# Substitutions in a minibinder against 3,4-dihydroxy-2-butanone 4-phosphate synthase

Target, the synthase from Fokinia: MKHDYHEVKEAVEALQNGLPILLYDAEKENECDVVVAAQAATAEIVNFMVTHCRGLVYVAISASIATKLSLKLQDVRGSNDFTAFTMSVDHIDSTTGISTMERAKTINALADPTSIAHSFKTPGHIFPIIARDGGLKTRKGHTESIVFLMQLANMHEAGAGCEVLDAKGFPLAGNDVFQFASEHKLICISVAQLLHIAMKR

Starting binder: MSEYRRRFLRAFRILLRLIDRLPAGSDDFQRFTYLVQAIYFLVRHDPARGDGYEYYYAQLRTLLRRLRRVLRS

The predicted pose of the binder on its target:
């Protein structure tokens, strides 16, 4: 009964046009995230994430961006399936750093090829999360999926994400994901669709 | 374990409801939303904390007291 997913090509085109999409992992984590190319994030998109998704606004980045910006992986021990944190950042020109405008600027700067380590100050209000080397073949997570989407879109390898929560604060799941996508006119794709493409390459 | 997870989730939901009483788009709305969500993200993803829900529940209680003060003024 489910043909509620769009094609990956539609998601790539939406991202290239600066639009957010919905990425759903029904199989493993049963969580969905709103995603936009970090280079295309706006204050309005950040506000949408904060008010309608209610999750943490983060930026998935490639390992090469992390290295260029001297963003250090926090030293964590655990299972092979842990999320790779860095220290939170604000753009160096931020005042408080918390407004949707300043967070959008920080997000955009993470994708900007002219940015350097000193373009940011720590701590801040945007969490960069480093995709594992090997991408989706190595870790089947939203972080790796977002970076893979940026690669498919031929965009800078940074994507802003936000987990979508229901009114009770639980991860949005099941039919409610597709209702959210329809209500907000979001292209919706699955991690499984991306994994299928990644495994063919 | 499961008791602190239930307390955490209860406090988390209360915080979200109280945050909705702040003017949308205000600095306080943005700040409290960020802090609540950062704590929720960390409790699920910080493997360095062996008793994560107890520690992060304490953080949510502190945040709840701060938000209640803001709402009274």
């Amino acid at each position: 009964m489910k043909h509620d997913y769009h094609e990956v090509k539609e998601a790539v085109e939406a991202l290239q046009n600066g639009l957010p999409i919905l990425l759903y992992d029904a199989e493993k984590e049963n969580e969905c995230d709103v995603v936009v190319a970090a280079q295309a994030a706006t204050a309005e998109i950040v506000n949408f994430m904060v008010t309608h998704c209610r999750g943490l606004v983060y930026v998935a980045i490639s390992a090469s961006i992390a290295t260029k910006l001297s963003l250090k992986l926090q030293d964590v021990r655990g299972s092979n399936d842990f999320t790779a944190f860095t220290m939170s950042v604000d753009h160096i020109d931020s005042t408080t750093g918390i407004s949707t405008m300043e967070r959008a600027k920080t997000i955009n700067a993470l994708a900007d090829p002219t940015s350097i380590a000193h373009s940011f100050k720590t701590p801040g209000h945007i969490f960069p999360i480093i995709a594992r080397d090997g991408g989706l073949k190595t870790r089947k997570g939203h972080t790796e999926s977002i970076v893979f989407l940026m690669q498919l879109a031929n965009m800078h390898e940074a994507g802003a994400g936000c987990e979508v929560l229901d009114a009770k604060g639980f991860p949005l799941a099941g039919n409610d994901v597709f209702q959210f996508a329809s209500e907000h006119k979001l292209i919706c794709i699955s991690v499984a669709q991306l994994l299928h493409i990644a495994m063919k390459r | 374990m499961s008791e602190y997870r239930r307390r955490f989730l209860r406090a988390f939901r209360i915080l979200l409801r109280l945050i909705d009483r702040l003017p949308a788009g205000s600095d306080d709305f943005q700040r409290f939303t960020y802090l609540v969500q950062a704590i929720y993200f960390l409790v699920r993803h910080d493997p360095a904390r062996g008793d994560g829900y107890e520690y992060y529940y304490a953080q949510l209680r502190t945040l709840l007291r701060r938000l209640r003060r803001v709402l009274r003024s």

All structures and binding outcomes here are predictions drawn from modelled interfaces, and none has been measured.

## 1. Y34A

The predicted outcome of Y34A for engagement of the target is a loss. In the template, the best design so far, Y34 of helix 2 packs against target L56, I98, H125 and F127 and hydrogen-bonds to the G124 backbone. The variant cannot be placed reliably, probably because alanine supplies neither the ring nor the hydroxyl.

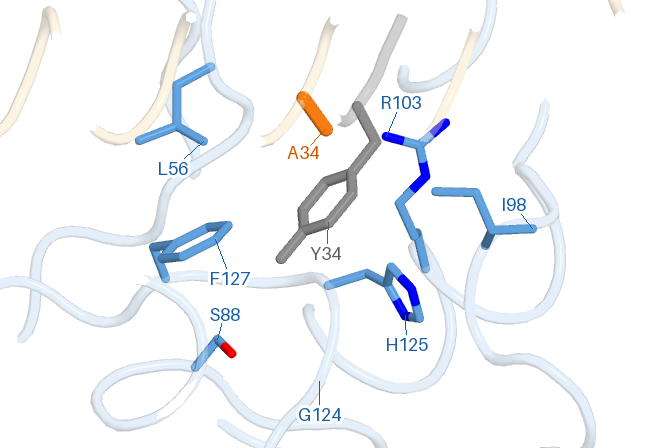
Y34A with target L56, I98, G124, H125 and F127; the old side chain is gray, the new one orange and the target's residues blue. The close-ups each come from a single predicted structure, whose polar contacts are dashed; the text counts only contacts that most of the models share.

## 2. D46I

D46I is expected to leave the complex essentially unchanged. The loop aspartate only grazes target F85, and isoleucine finds no lasting partner. Binder L42 loses its packing on F85, at no evident cost. Position 46 appears peripheral, and the template stays.

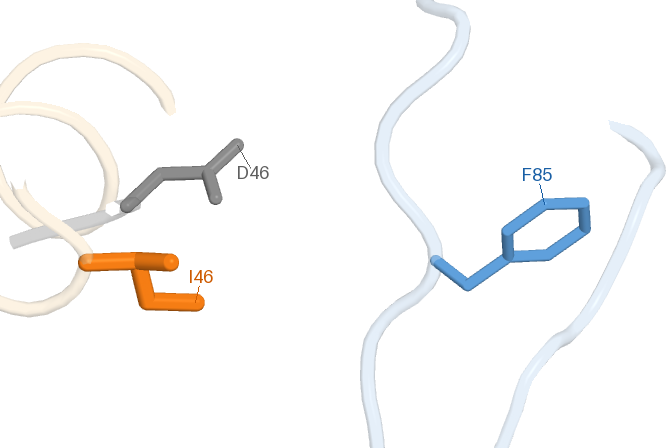
D46I beside target F85.

## 3. D20S

Against the template, D20S is computed to be negative for binding. D20, in helix 1, forms a salt bridge with target R54. The variant's placement is uncertain, but a short, neutral serine cannot pair charges with arginine, which plausibly explains the decline.

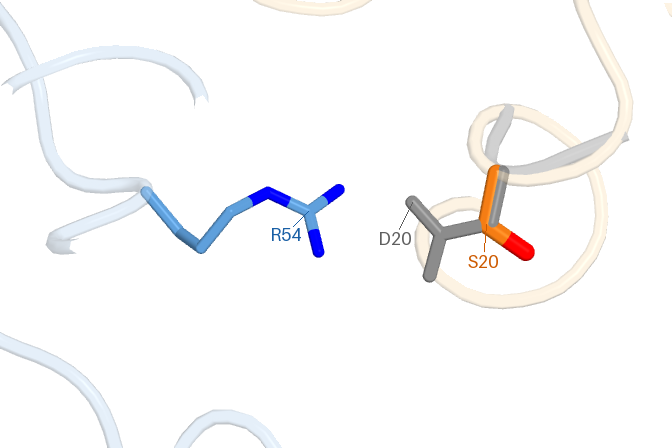
D20S, laid onto the template's pose, with target R54.

## 4. Y34Q and Y40R

Together, Y34Q and Y40R bring a predicted loss of engagement. They remove both the aromatic ring resting among target L56, I98, H125 and F127 and another helix 2 tyrosine that packs on target L165. No dependable arrangement emerges. The alanine variant makes position 34 a suspect, but the pair cannot apportion blame.

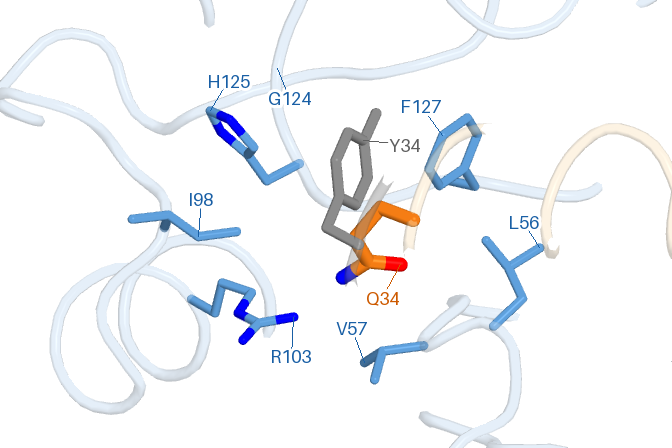
Y34Q with target L56, I98, H125 and F127.

## 5. H45Q

H45Q is expected to weaken the complex. H45, at the end of helix 2, hydrogen-bonds to target T83. Glutamine can also make hydrogen bonds, yet the variant has no well-defined binding mode. The flat ring may hold its polar atoms in a way that a flexible amide cannot.

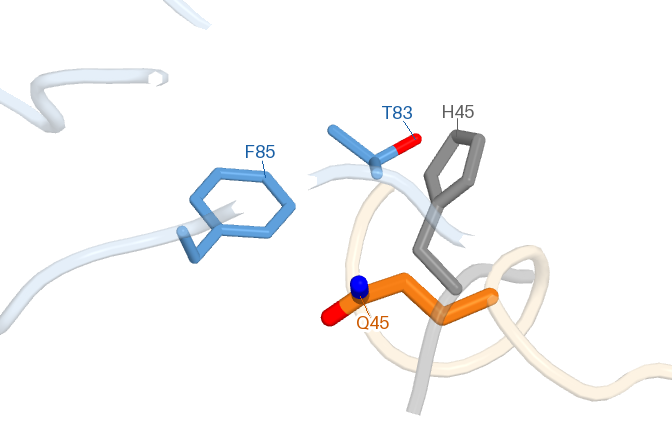
H45Q with target T83 and F85.

## 6. F12T

Computed binding for F12T falls below the template's. F12 extends from helix 1 to pack on target L165 and G169. The model leaves the variant's position unresolved; the smaller, more polar threonine presumably covers this loop poorly.

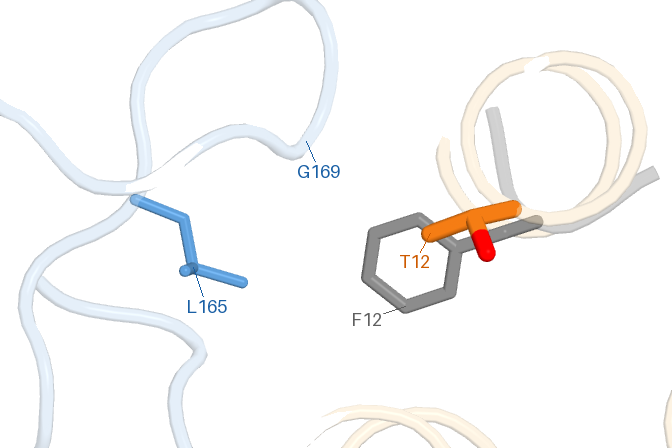
F12T with target L165 and G169.

## 7. D20A and F29Y

The modelled result of D20A with F29Y is poorer engagement. Alanine removes the charge that pairs with target R54, while tyrosine adds a hydroxyl to the helix 2 ring that packs on target T51. The new contacts cannot be trusted. Losing the salt bridge could suffice, as D20S suggests, so the effect of F29Y remains unknown.

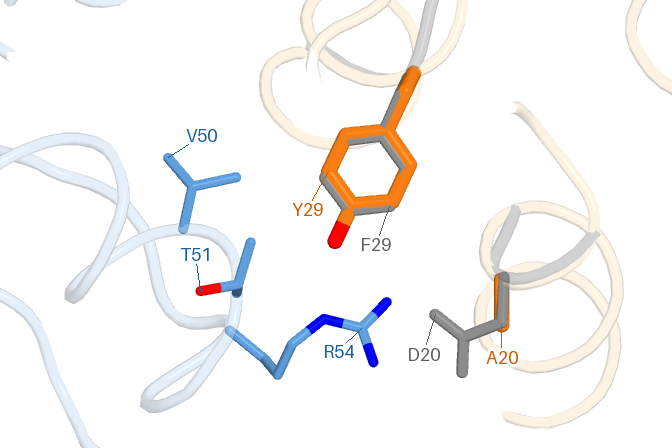
D20A and F29Y, laid onto the template's pose, with target V50, T51 and R54.

## 8. R13K

R13K is predicted to weaken the complex. R13, in helix 1, packs against target K168, and with lysine the binder has no clear placement. Since the charge is preserved, arginine's length or flat guanidinium group may matter, although the contacts do not settle this.

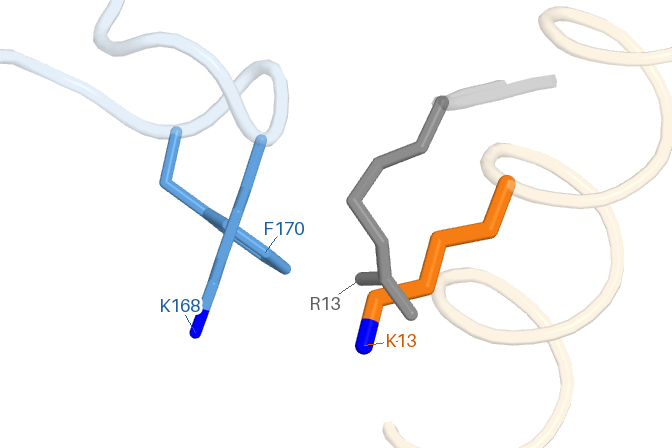
R13K with target K168 and F170.

## 9. R13T and Q37W

Relative to the template, R13T with Q37W is negative for computed binding. Threonine shortens the side chain that meets target K168. Q37, in helix 2, packs along target R54, G55 and L56 and hydrogen-bonds to the R54 backbone, a fit that bulky tryptophan might disrupt. The variant docks ambiguously, and either substitution could be responsible.

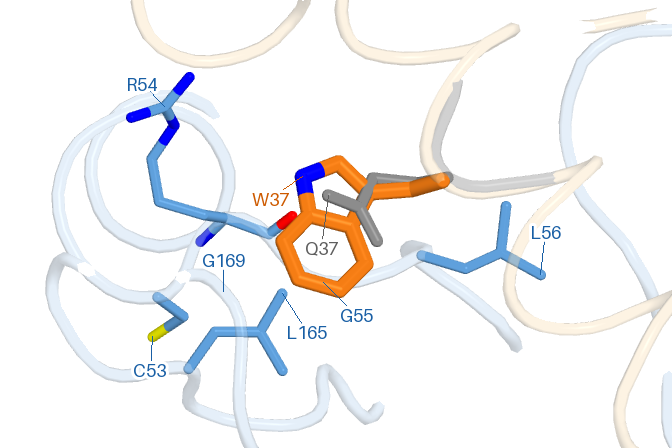
Q37W, laid onto the template's pose, with target R54, G55 and L56.

## 10. F29I and Q37S

F29I with Q37S gives a predicted loss of engagement. Isoleucine replaces the ring on target T51, and serine is probably too short to reach the target R54 backbone as glutamine does. No reliable model of the complex results, and the two effects cannot be separated.

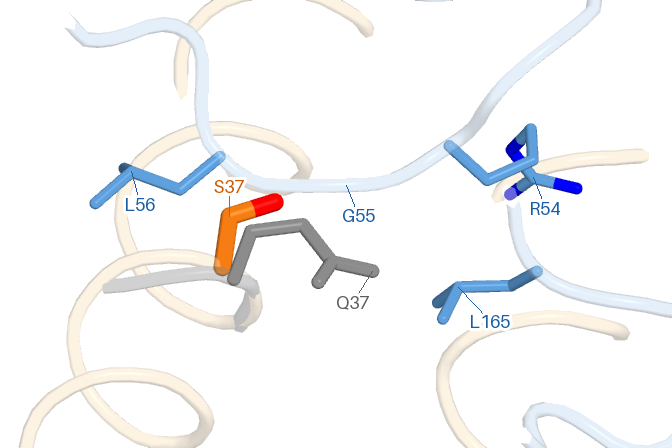
Q37S, laid onto the template's pose, with target R54, G55 and L56.

## 11. T33H

T33H is expected to strengthen the complex. T33, in helix 2, packs only on target V50. Histidine keeps that contact, packs on target R54 and hydrogen-bonds to its backbone. The longer reach of this polar ring seems to outweigh the loss of binder F12's packing on target L165. This variant becomes the template.

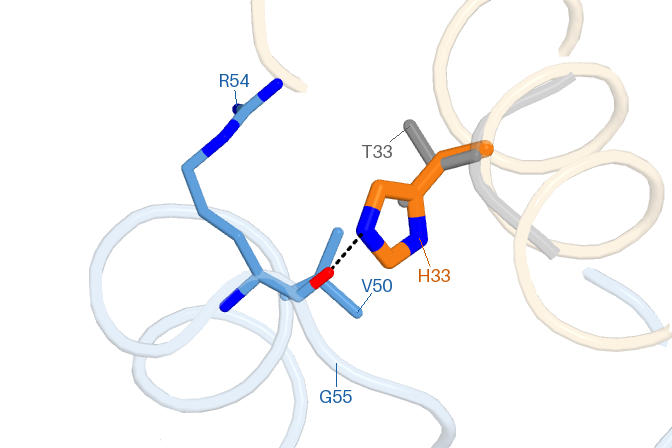
T33H with target V50, R54 and G55.

## 12. F41V

Against the new template, F41V is computed to be strongly negative for binding. F41, in helix 2, lies on a hydrophobic patch formed by target L56, F85 and I129. With valine, the binder's position becomes uncertain. Valine is also nonpolar, so the patch probably requires the size and shape of the ring.

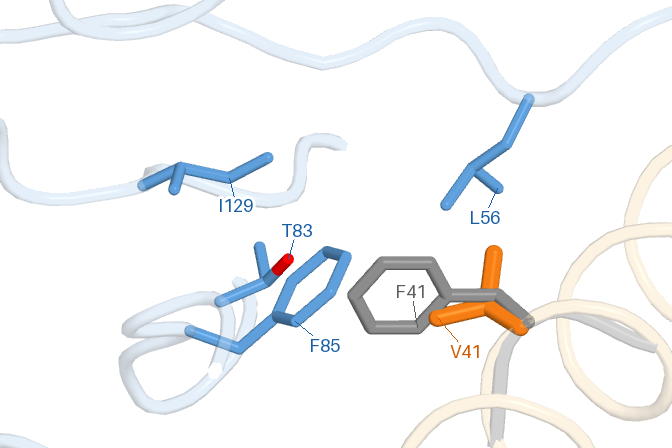
F41V with target L56, F85 and I129.

## 13. Y34I

The predicted effect of Y34I on engagement is a loss. Isoleucine still packs on target I98 and F127 but gives up L56, H125 and the G124 hydrogen bond. The binder shifts, bringing its L35, A38 and Y40 against target F85, L56 and P171, respectively. It also loses the D20 salt bridge to target R54, the Q30 hydrogen bond to target R103 and H33's packing on target V50. Tyrosine thus appears to help position the whole binder.

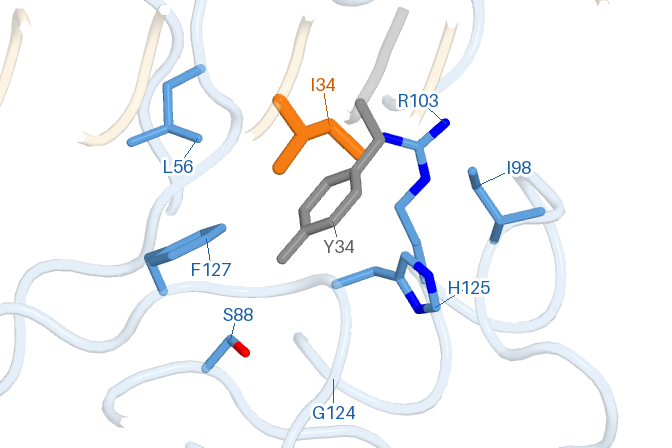
Y34I with target L56, I98, G124, H125 and F127.

## 14. Q30L and Y40R

Q30L with Y40R is expected to strengthen the complex. In helix 2, leucine trades Q30's hydrogen bond to target R103 for light contact with target V50, I98, S99, T100 and R103. Y40, which by now only brushes target G169, gives way to an arginine that forms a salt bridge with target E163. Binder F41 also gains packing on target F127. The charge pair is a plausible contributor, but neither substitution is tested alone. Both enter the template.

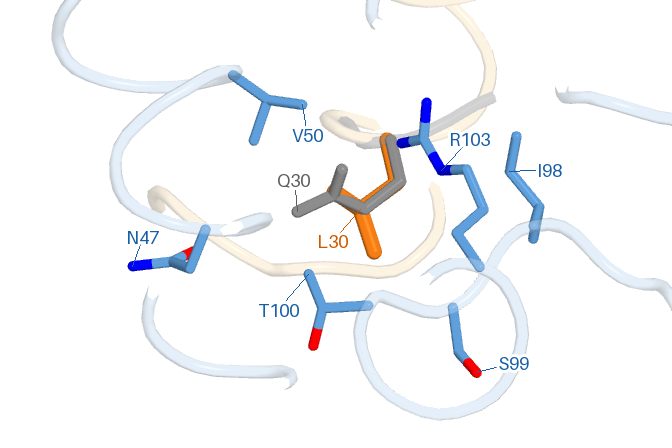
Q30L with target V50, I98, S99, T100 and R103.

## 15. L16F

Compared with the template, L16F is strongly positive for computed binding. L16, in helix 1, scarcely reaches target R54 and G169. Phenylalanine packs on target R54, L165, A167, K168 and G169, and a hydrogen bond involving backbone links it to R54. Binder R13 loses its packing on K168. The ring apparently fills space between the target loops that leucine leaves open, and L16F is carried forward.

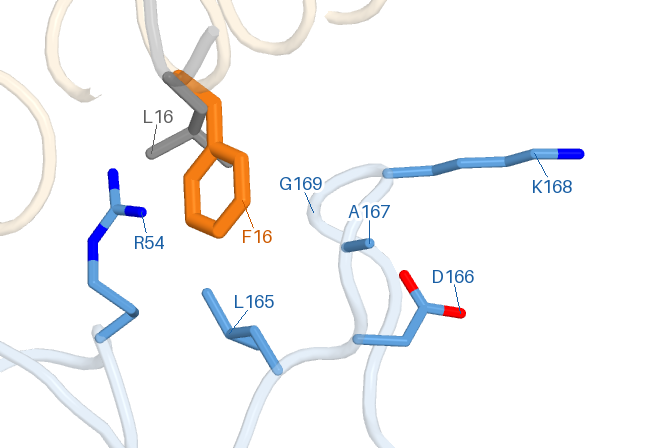
L16F with target R54, L165, A167, K168 and G169.

## 16. Y34Q

On its own, Y34Q brings a large predicted loss of engagement. Glutamine retains packing on target I98 and H125 and hydrogen-bonds to R103 and the H125 backbone. However, the L56 packing and G124 hydrogen bond disappear, and binder F41 loses target F127. New polar contacts seem unable to replace the combination of ring and hydroxyl, which alanine and isoleucine also lack.

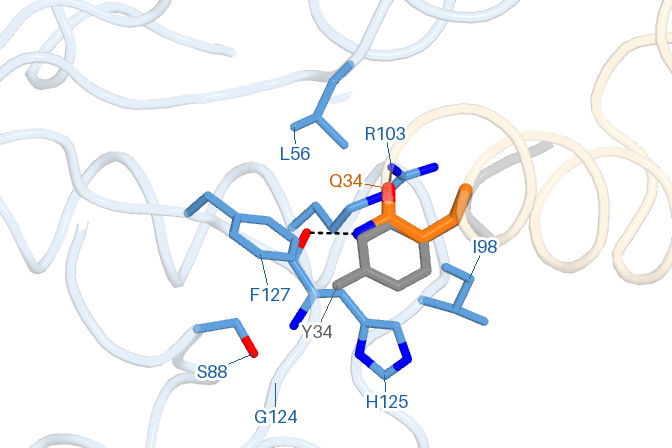
Y34Q with target L56, I98, R103, G124 and H125.

## 17. A38R and A48R

A38R with A48R is expected to leave the complex about as strong as before. In helix 2, A38 lightly touches target L56 and F127, whereas arginine packs on F127. In the loop, A48 has no stable partner, and arginine merely skims target Q74 and D75. Binder H45 gains a hydrogen bond to target T83. Neither new charge forms a salt bridge, perhaps explaining the flat result, and neither substitution is kept.

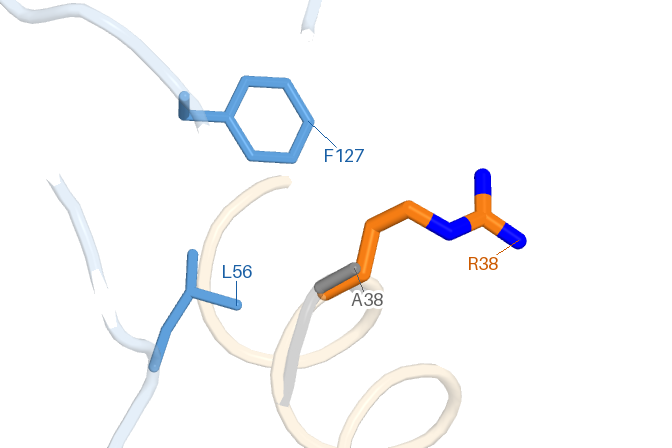
A38R with target L56 and F127.

## What the predictions favor

The best design is variant 15, which carries L16F, Q30L, T33H and Y40R. Its interface is modelled with confidence, and its predicted binding is far better than that of the starting binder.

Final binder: MSEYRRRFLRAFRILFRLIDRLPAGSDDFLRFHYLVQAIRFLVRHDPARGDGYEYYYAQLRTLLRRLRRVLRS

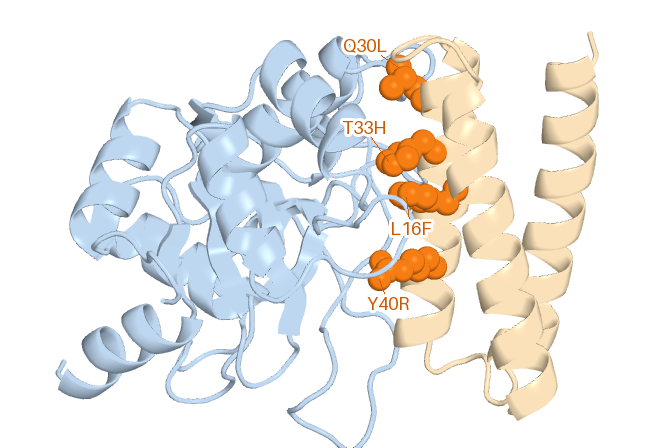
The final complex, with the target pale blue, the binder pale orange and the side chains that differ from the start shown as orange spheres.

The predictions favor aromatic side chains at three main binder positions. F16 fits between target R54 and the L165–G169 loop, F41 covers target L56, F85, F127 and I129, and Y34 packs on target L56, I98 and H125 while bonding to the G124 backbone.

Around these rings, the models favor matched polar groups. Target R54 takes a salt bridge from binder D20 and backbone hydrogen bonds from binder H33 and Q37. Target E163 pairs with binder R40 and R44, the latter also reaching target E31. The support for Q37, L30 and R40 comes from contacts and paired substitutions only, and R44 is never varied. Binder F12, R13 and H45 appear worth keeping, since the single substitution tried at each weakens predicted binding.

The changes to avoid are those that shrink the aromatic anchors or remove the charge at position 20. Even a conservative exchange such as R13K can lower predicted binding, while the substitutions tried at positions 38, 46 and 48 offer no computed gain.